Scientist: The binder covers a helical surface of its target, where leucines, valines and a tyrosine lie beside a run of arginines. The target is an FrmR family DNA-binding transcriptional regulator from Caldinitratiruptor microaerophilus.

The target sequence is: MVNPATSPHKTRVDPETRKEIRHRLLRIAGQVQGLQRMLDEDRYCVDVLIQVEAAREGLRQVGRLLLRSHLETCVTDAVRRGDGPAAYDELIAILYKFCR

The starting minibinder, of 94 residues, is: SEENESLLRLLRVLIRGIDIAWVGGFVDEVVEEALDLDDEEARGFIYRRSYDMVMEEARKILSEEEIERVEEKLDLFIMVVVNDALRKLKRRRQ

Here is the predicted structure of the unmutated complex.
Amino acid sequence: MVNPATSPHKTRVDPETRKEIRHRLLRIAGQVQGLQRMLDEDRYCVDVLIQVEAAREGLRQVGRLLLRSHLETCVTDAVRRGDGPAAYDELIAILYKFCR
Amino acid sequence: SEENESLLRLLRVLIRGIDIAWVGGFVDEVVEEALDLDDEEARGFIYRRSYDMVMEEARKILSEEEIERVEEKLDLFIMVVVNDALRKLKRRRQ
Repeated sequence: MVNPATSPHKTRVDPETRKEIRHRLLRIAGQVQGLQRMLDEDRYCVDVLIQVEAAREGLRQVGRLLLRSHLETCVTDAVRRGDGPAAYDELIAILYKFCR
Repeated sequence: SEENESLLRLLRVLIRGIDIAWVGGFVDEVVEEALDLDDEEARGFIYRRSYDMVMEEARKILSEEEIERVEEKLDLFIMVVVNDALRKLKRRRQ
């Protein structure tokens, strides 16, 4: 039986994945601070845009780690409910959203 | 049910695919290998490598009959991997 506290709309992340995500988010925060300094220094806008893209790639990676964690929970829940088609549909919809 | 079990096995394939593609560095590796190829060659190379990776994992978990039944779903996942690799390649060439 799926515990209501573990419903499909909650983000549940195991400790190791949480640690990795926090580490990556810290790095991204530094990149954002670097962008602020580049603007204060009137750096060439192409260099700023390259740095913006680097931060975006970091956030995409965080999203993928969260997605993997969600999929593992979703598979467990689907086994308990016998509800594989709904789990698959949700996964594909999420993948298209986060990988575009 | 048998159909439900097949879909659960497909989800296991997709978990493996996500781990290989992004946690294991497959996307970064194929992008690195594609840097010297022109656009058309790179697209073909990335598609072939992504297709082969996903189908190799699929055959470990799914029967050939199951693969045929979920072919469209596998194709959708393959294209997610391919599109991410192409996006990353474009960024690396700037």

Colleague: The binder meets that surface with helices 1 and 4. Every structure and every change in binding here is a computational prediction, unconfirmed by measurement.

Scientist: The first binder edit is p.Arg87Tyr, in helix 4. Arg87 rests against target Arg60, close to its charge and that of Arg64. Is that an improvement or a regression?

Colleague: A predicted regression. The candidate has no reliable placement on the target, so contacts cannot explain why.

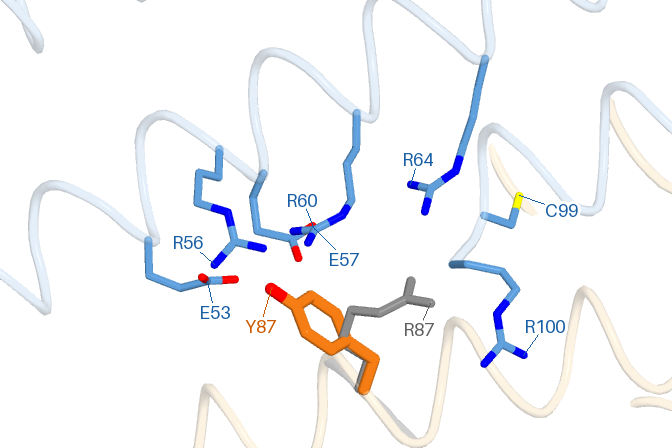
Here p.Arg87Tyr is overlaid on the earlier pose, with the old side chain gray, the new one orange and target residues, including Arg60 and Arg64, blue. The close-ups each come from a single predicted structure, whose polar contacts are dashed; the description keeps to bonds found in a majority of the models.

Scientist: If p.Arg87Met replaces that same arginine, would you call the binder stronger or weaker?

Colleague: Neither; it is predicted to be comparable, so arginine stays. Methionine finds no lasting partner. Binder Ile18 and Trp22 gain target Leu95 and Cys99, while binder Asp84 loses its salt bridge to target Arg64. Those changes may cancel.

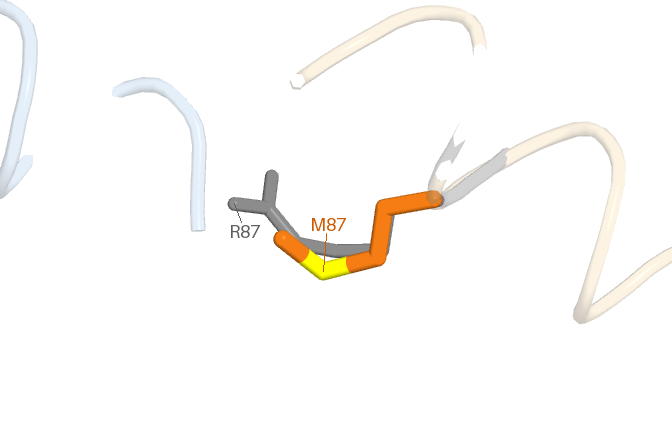
For p.Arg87Met, the old binder is overlaid on the new pose, with no target residue near enough to draw.

Scientist: In helix 1, Leu8 touches target Ala78 and Val79. Does p.Leu8Tyr make the binder less effective?

Colleague: Yes, less effective in the prediction, with no dependable pose. A bulky ring may fit poorly against those small nonpolar residues.

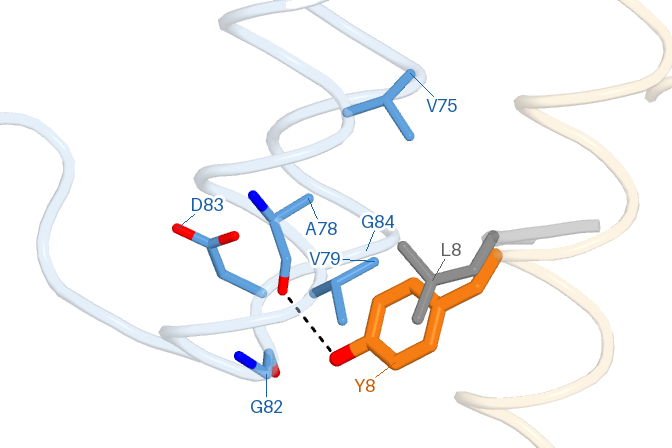
The edit p.Leu8Tyr is shown with target Val75, Ala78 and Val79.

Scientist: Take p.Leu8Tyr with p.Trp22Asn and p.Phe77Met. Besides Leu8's contacts, Trp22 touches target Arg64, and Phe77, in helix 4, target Leu95. Good idea or bad?

Colleague: Bad idea; predicted binding drops and the placement is uncertain. Losing two aromatic contacts could hurt, but Tyr8 is already unfavorable alone.

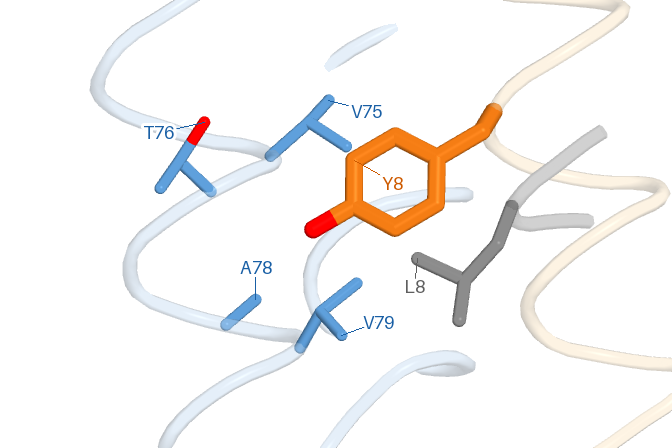
This candidate's p.Leu8Tyr appears with target Val75, Thr76, Ala78 and Val79.

Scientist: Binder Asn4 hydrogen-bonds to the target backbone at Gly82 and Gly84, Leu10 touches target Tyr88, and Asp84 pairs with target Arg64. With p.Asn4Gly, p.Leu10Val and p.Asp84Leu, does it bind less or more avidly?

Colleague: Less avidly, as modelled, and without a clear pose. The edits remove polar partners and may loosen helix 1, but their effects cannot be separated.

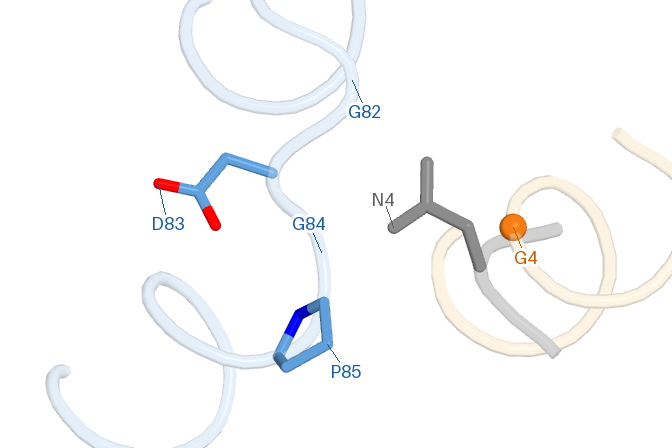
The edit p.Asn4Gly is shown beside target Gly82 through Pro85.

Scientist: Next come p.Ile15Leu, p.Asp19Tyr and p.Arg87Glu. In helix 1, Ile15 meets target Leu71, Glu72 and Val75, and Asp19 pairs with target Arg68; Arg87 still adjoins target Arg60. Is affinity lost or gained?

Colleague: It is predicted to be lost, with no trustworthy pose. Removing Asp19's salt bridge is one possible cause.

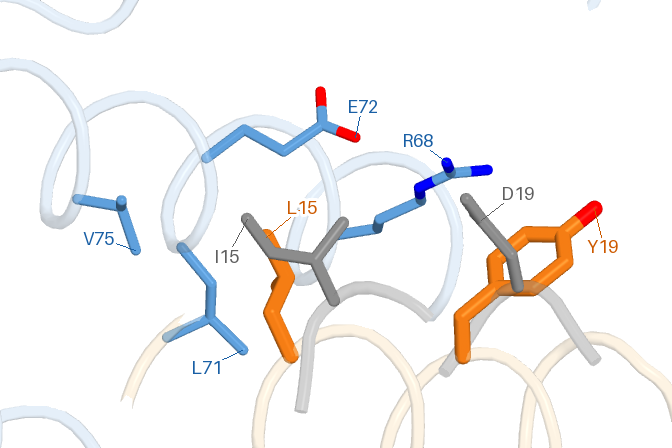
The edits p.Ile15Leu and p.Asp19Tyr appear with target Arg68, Leu71, Glu72 and Val75.

Scientist: Lys73, in helix 4, lies against target Tyr88. Is p.Lys73Asp an improvement or a regression?

Colleague: A computed regression, and the pose is unresolved. Lysine's hydrocarbon stem can lie along an aromatic ring, which short, charged aspartate probably does poorly.

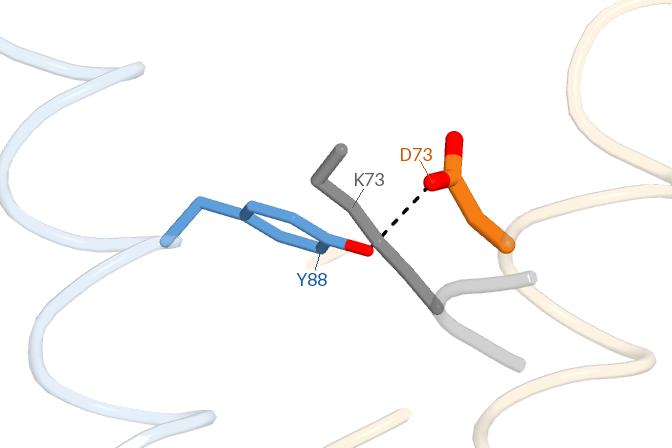
The edit p.Lys73Asp is shown with target Tyr88.

Scientist: Val23, in helix 1, only grazes target Leu65 and Arg68. Would p.Val23Ser give a stronger or weaker binder?

Colleague: Stronger, by prediction, making this the best design so far. Serine holds no steady contact, but the pose shifts: binder Lys73 reaches target Ile92, and binder Leu7 leaves target Pro85. The smaller side chain may let the binder settle differently.

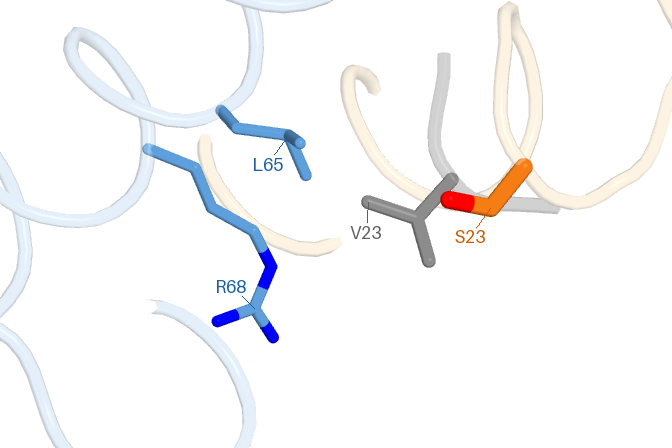
The edit p.Val23Ser appears with target Leu65 and Arg68.

Scientist: With Ser23 carried forward, Arg87 forms a salt bridge to target Glu57, still near Arg60 and Arg64. Does p.Arg87Tyr make this binder less effective?

Colleague: Yes, it is expected to be less effective. Tyrosine touches target Arg60 and hydrogen-bonds to Arg56, and binder Ile-sized Leu11 gains target Thr76. However, the salt bridge disappears and binder Lys88 nears the like charge of target Arg64, which may outweigh those gains.

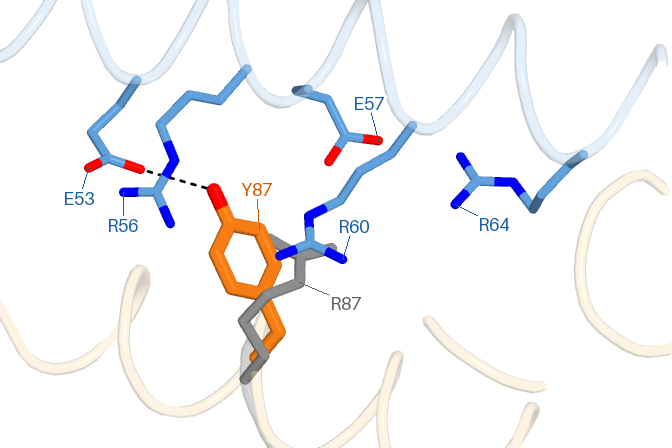
The edit p.Arg87Tyr is shown with target Arg56, Glu57, Arg60 and Arg64.

Scientist: And p.Arg87Thr, replacing that same salt-bridged arginine: good idea or bad?

Colleague: Bad idea; modelled binding drops, with no convincing pose. Short, branched threonine may lack reach and suit the helix poorly.

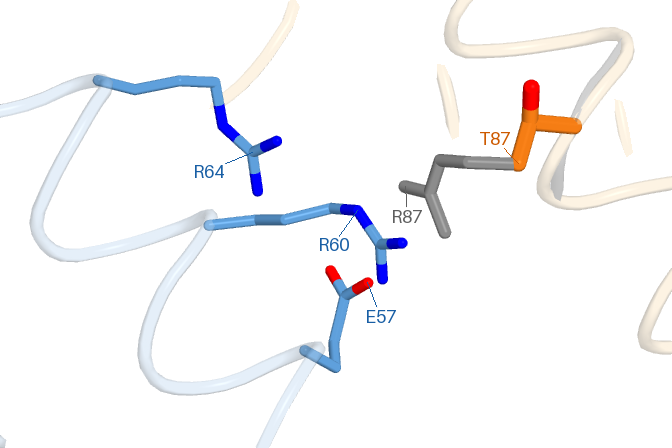
Here p.Arg87Thr is overlaid on the earlier pose near target Glu57, Arg60 and Arg64.

Scientist: Asp19 still leans on target Arg68 and pairs with its charge. Does the p.Asp19Arg candidate bind less or more avidly?

Colleague: Less avidly, the prediction says, and its placement is unclear. Reversing the charge probably turns attraction into repulsion.

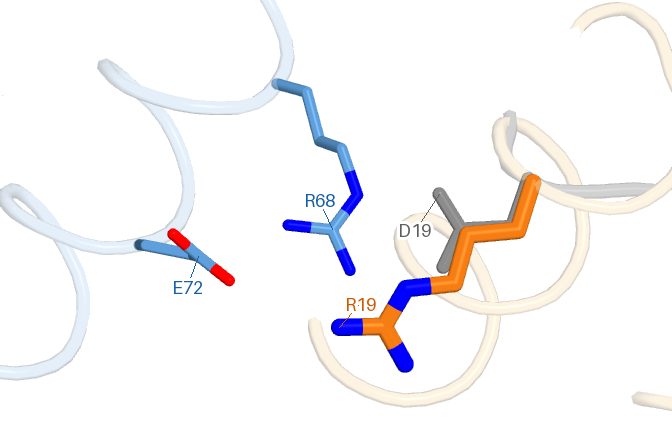
Here p.Asp19Arg is overlaid on the earlier pose near target Arg68 and Glu72.

Scientist: The binder's own Glu72, in helix 4, hydrogen-bonds to target Tyr96. Does p.Glu72Asp lose or gain affinity?

Colleague: Neither, as computed, so glutamate stays. The shorter aspartate loses that bond and just brushes target Ile92, suggesting the bond contributes little.

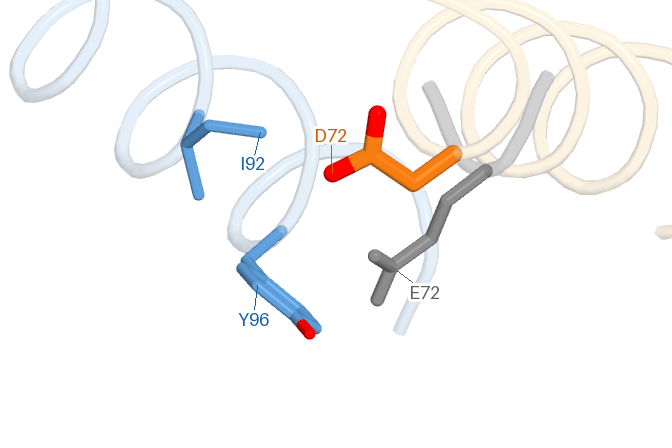
The edit p.Glu72Asp appears with target Ile92 and Tyr96.

Scientist: Leu11, in helix 1, sits against target Val75 and Leu91. Is p.Leu11Ile an improvement or a regression over the best design so far?

Colleague: A predicted improvement, and it is kept. Isoleucine meets target Leu71, Cys74 and Val75. Binder Phe77 gains target Leu95, though packing is lost between binder Asp19 and target Arg68, and binder Leu76 and target Tyr96. Branching nearer the backbone may fit this nonpolar patch better.

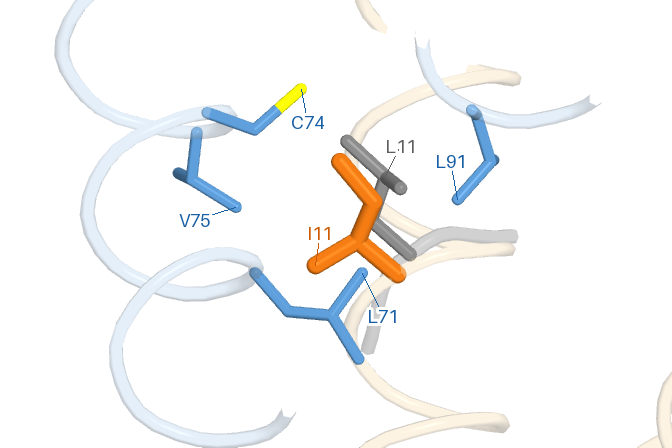
The edit p.Leu11Ile is shown with target Leu71, Cys74, Val75 and Leu91.

Scientist: Consider p.Trp22Tyr, p.Val27Ile and p.Asp84Glu. Trp22 touches target Arg64; Val27, in helix 2, has no stable contact; Asp84 pairs with target Arg64 near Glu57. Stronger or weaker?

Colleague: Weaker, by prediction. Tyr22 keeps target Arg64 and Ile27 remains unengaged. Glu84 loses the salt bridge while staying near negative target Glu57. That may be the cost, despite a new hydrogen bond from binder Arg87 to target Arg100's backbone, but no edit is isolated.

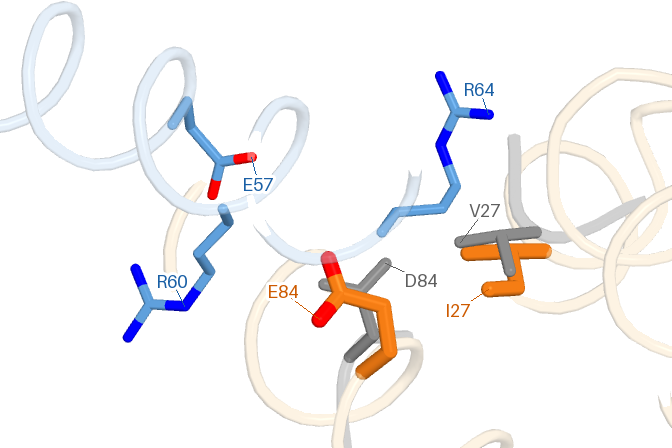
The edits p.Asp84Glu and p.Val27Ile appear with target Glu57, Arg60 and Arg64.

Scientist: Ile15 now touches target Arg68, Leu71 and Glu72. Does p.Ile15Val make the binder less effective?

Colleague: No, equally effective as modelled, so isoleucine stays. Valine reaches the same residues, so a slightly smaller nonpolar group seems sufficient.

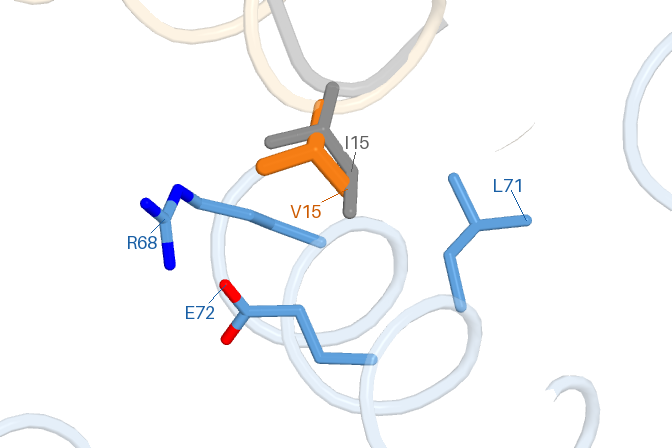
The edit p.Ile15Val is shown with target Arg68, Leu71 and Glu72.

Scientist: Then p.Ile15Gln, against that same patch: good idea or bad?

Colleague: Bad idea; predicted binding drops. Glutamine touches target Arg68 and hydrogen-bonds to Glu72, but abandons Leu71. Packing shifts elsewhere, with some gains but binder Phe77 leaving target Leu95. The hydrogen bond apparently cannot replace nonpolar contact.

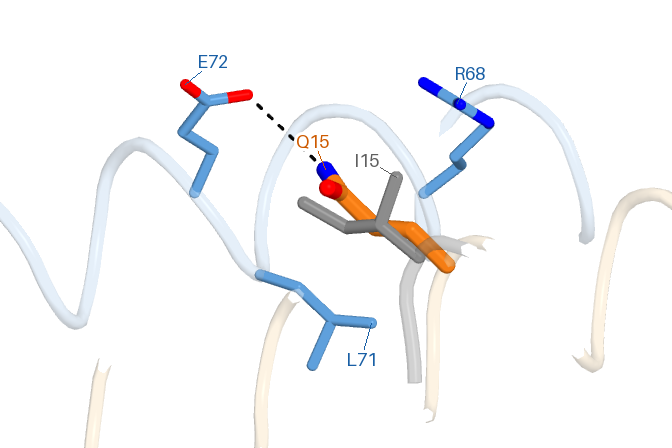
The edit p.Ile15Gln appears with target Arg68, Leu71 and Glu72.

Scientist: Now take p.Trp22Tyr, p.Lys73Ala and p.Arg87Tyr. Trp22 touches target Arg64, Lys73 target Tyr88 and Ile92, and Arg87 target Arg60, now without its salt bridge. Does this candidate bind less or more avidly?

Colleague: More avidly in the prediction, and all three edits carry forward. Tyr22 keeps target Arg64, Ala73 keeps target Tyr88, and Tyr87 touches target Arg60 while hydrogen-bonding to Glu53. Binder Leu10 and Val70 also gain target Tyr88. Easing charge repulsion may help here, but Tyr87 alone fares worse in earlier designs, so the credit belongs to the combination.

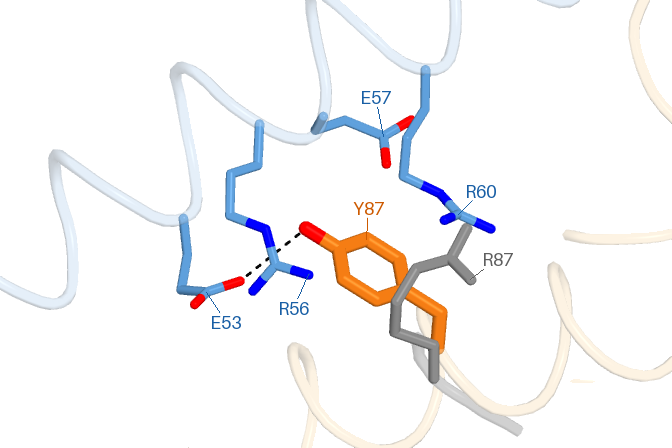
The edit p.Arg87Tyr is shown with target Glu53, Arg56, Glu57 and Arg60.

Scientist: Gly24, in helix 1, has no regular contact with the target. Does p.Gly24Lys lose or gain affinity?

Colleague: Neither gain nor loss is predicted, and glycine stays. Lysine finds no lasting partner either, probably because this position lies outside the interface.

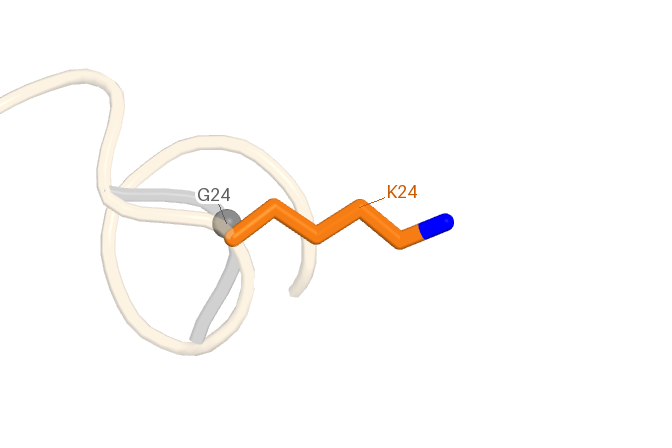
The edit p.Gly24Lys is shown with no target residue close enough to draw.

Scientist: In helix 4, Ala73 touches target Tyr88, Asn83 hydrogen-bonds to target Cys99's backbone, and Tyr87 meets target Glu53 and Arg60. Are p.Ala73Leu, p.Asn83Lys and p.Tyr87Phe together an improvement or a regression?

Colleague: A predicted improvement, and they are kept. Leu73 nestles among target Tyr88, Leu91, Ile92 and Leu95. Lys83 rests on target Cys99, and Phe87 lies along target Glu53, Arg56 and Glu57. Binder Arg91 gains target Ala54, while binder Leu7 and Leu14 lose target Tyr88 and Leu91. Fuller nonpolar packing plausibly outweighs the lost hydrogen bonds, though each edit's share is unknown.

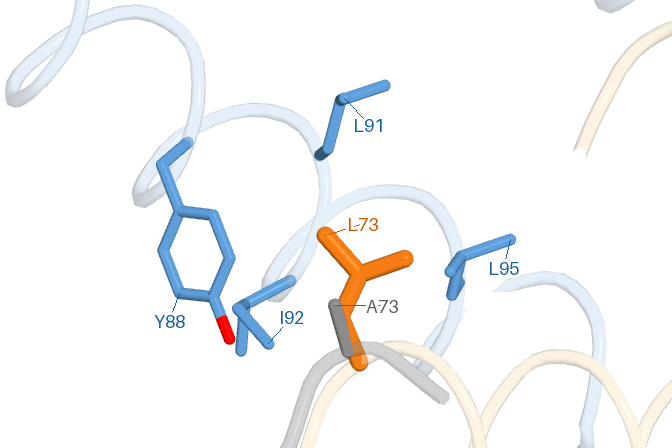
The edit p.Ala73Leu appears with target Tyr88, Leu91, Ile92 and Leu95.

Scientist: Which design is best overall?

Colleague: That candidate, which is predicted to bind far better than the start, with a confidently modelled interface. It carries p.Leu11Ile, p.Trp22Tyr, p.Val23Ser, p.Lys73Leu, p.Asn83Lys and p.Arg87Phe.

Its sequence is: SEENESLLRLIRVLIRGIDIAYSGGFVDEVVEEALDLDDEEARGFIYRRSYDMVMEEARKILSEEEIERVEELLDLFIMVVVKDALFKLKRRRQ

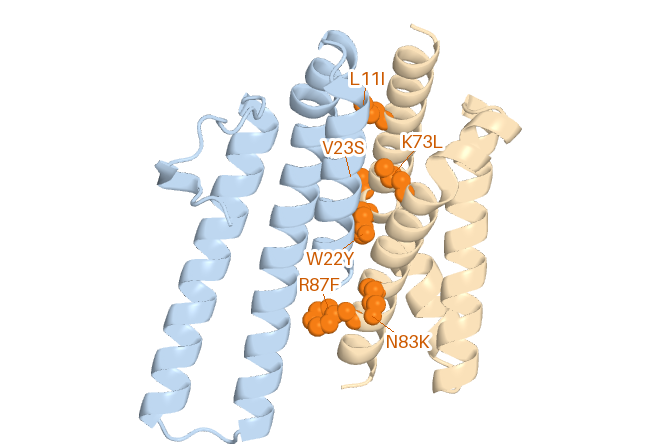
The final complex shows the target in pale blue, the binder in pale orange and side chains that differ from the start as orange spheres.

Scientist: So what does this target want from a binder?

Colleague: The predictions favor two helices with well-fitted nonpolar faces. On binder helix 1, that means leucine at 8 against target Val79, isoleucine at 11 against target Leu71 and Val75, and isoleucine or valine at 15. At the edge, serine is preferred to valine at 23. On helix 4, the best design sets Leu73, Leu76 and Phe77 against the target's hydrophobic stretch from Tyr88 to Tyr96.

They also favor keeping binder Asp19 opposite target Arg68, Asp84 opposite target Arg60 and Arg64, and an aromatic residue at 22. Binder position 87 depends on context: methionine is tolerated, while aromatic rings accompany gains only alongside other edits.

The predictions argue against tyrosine at binder position 8, glutamine at 15, arginine at 19, aspartate at 73 and threonine at 87, and against giving up nonpolar packing or a salt bridge merely to gain a hydrogen bond.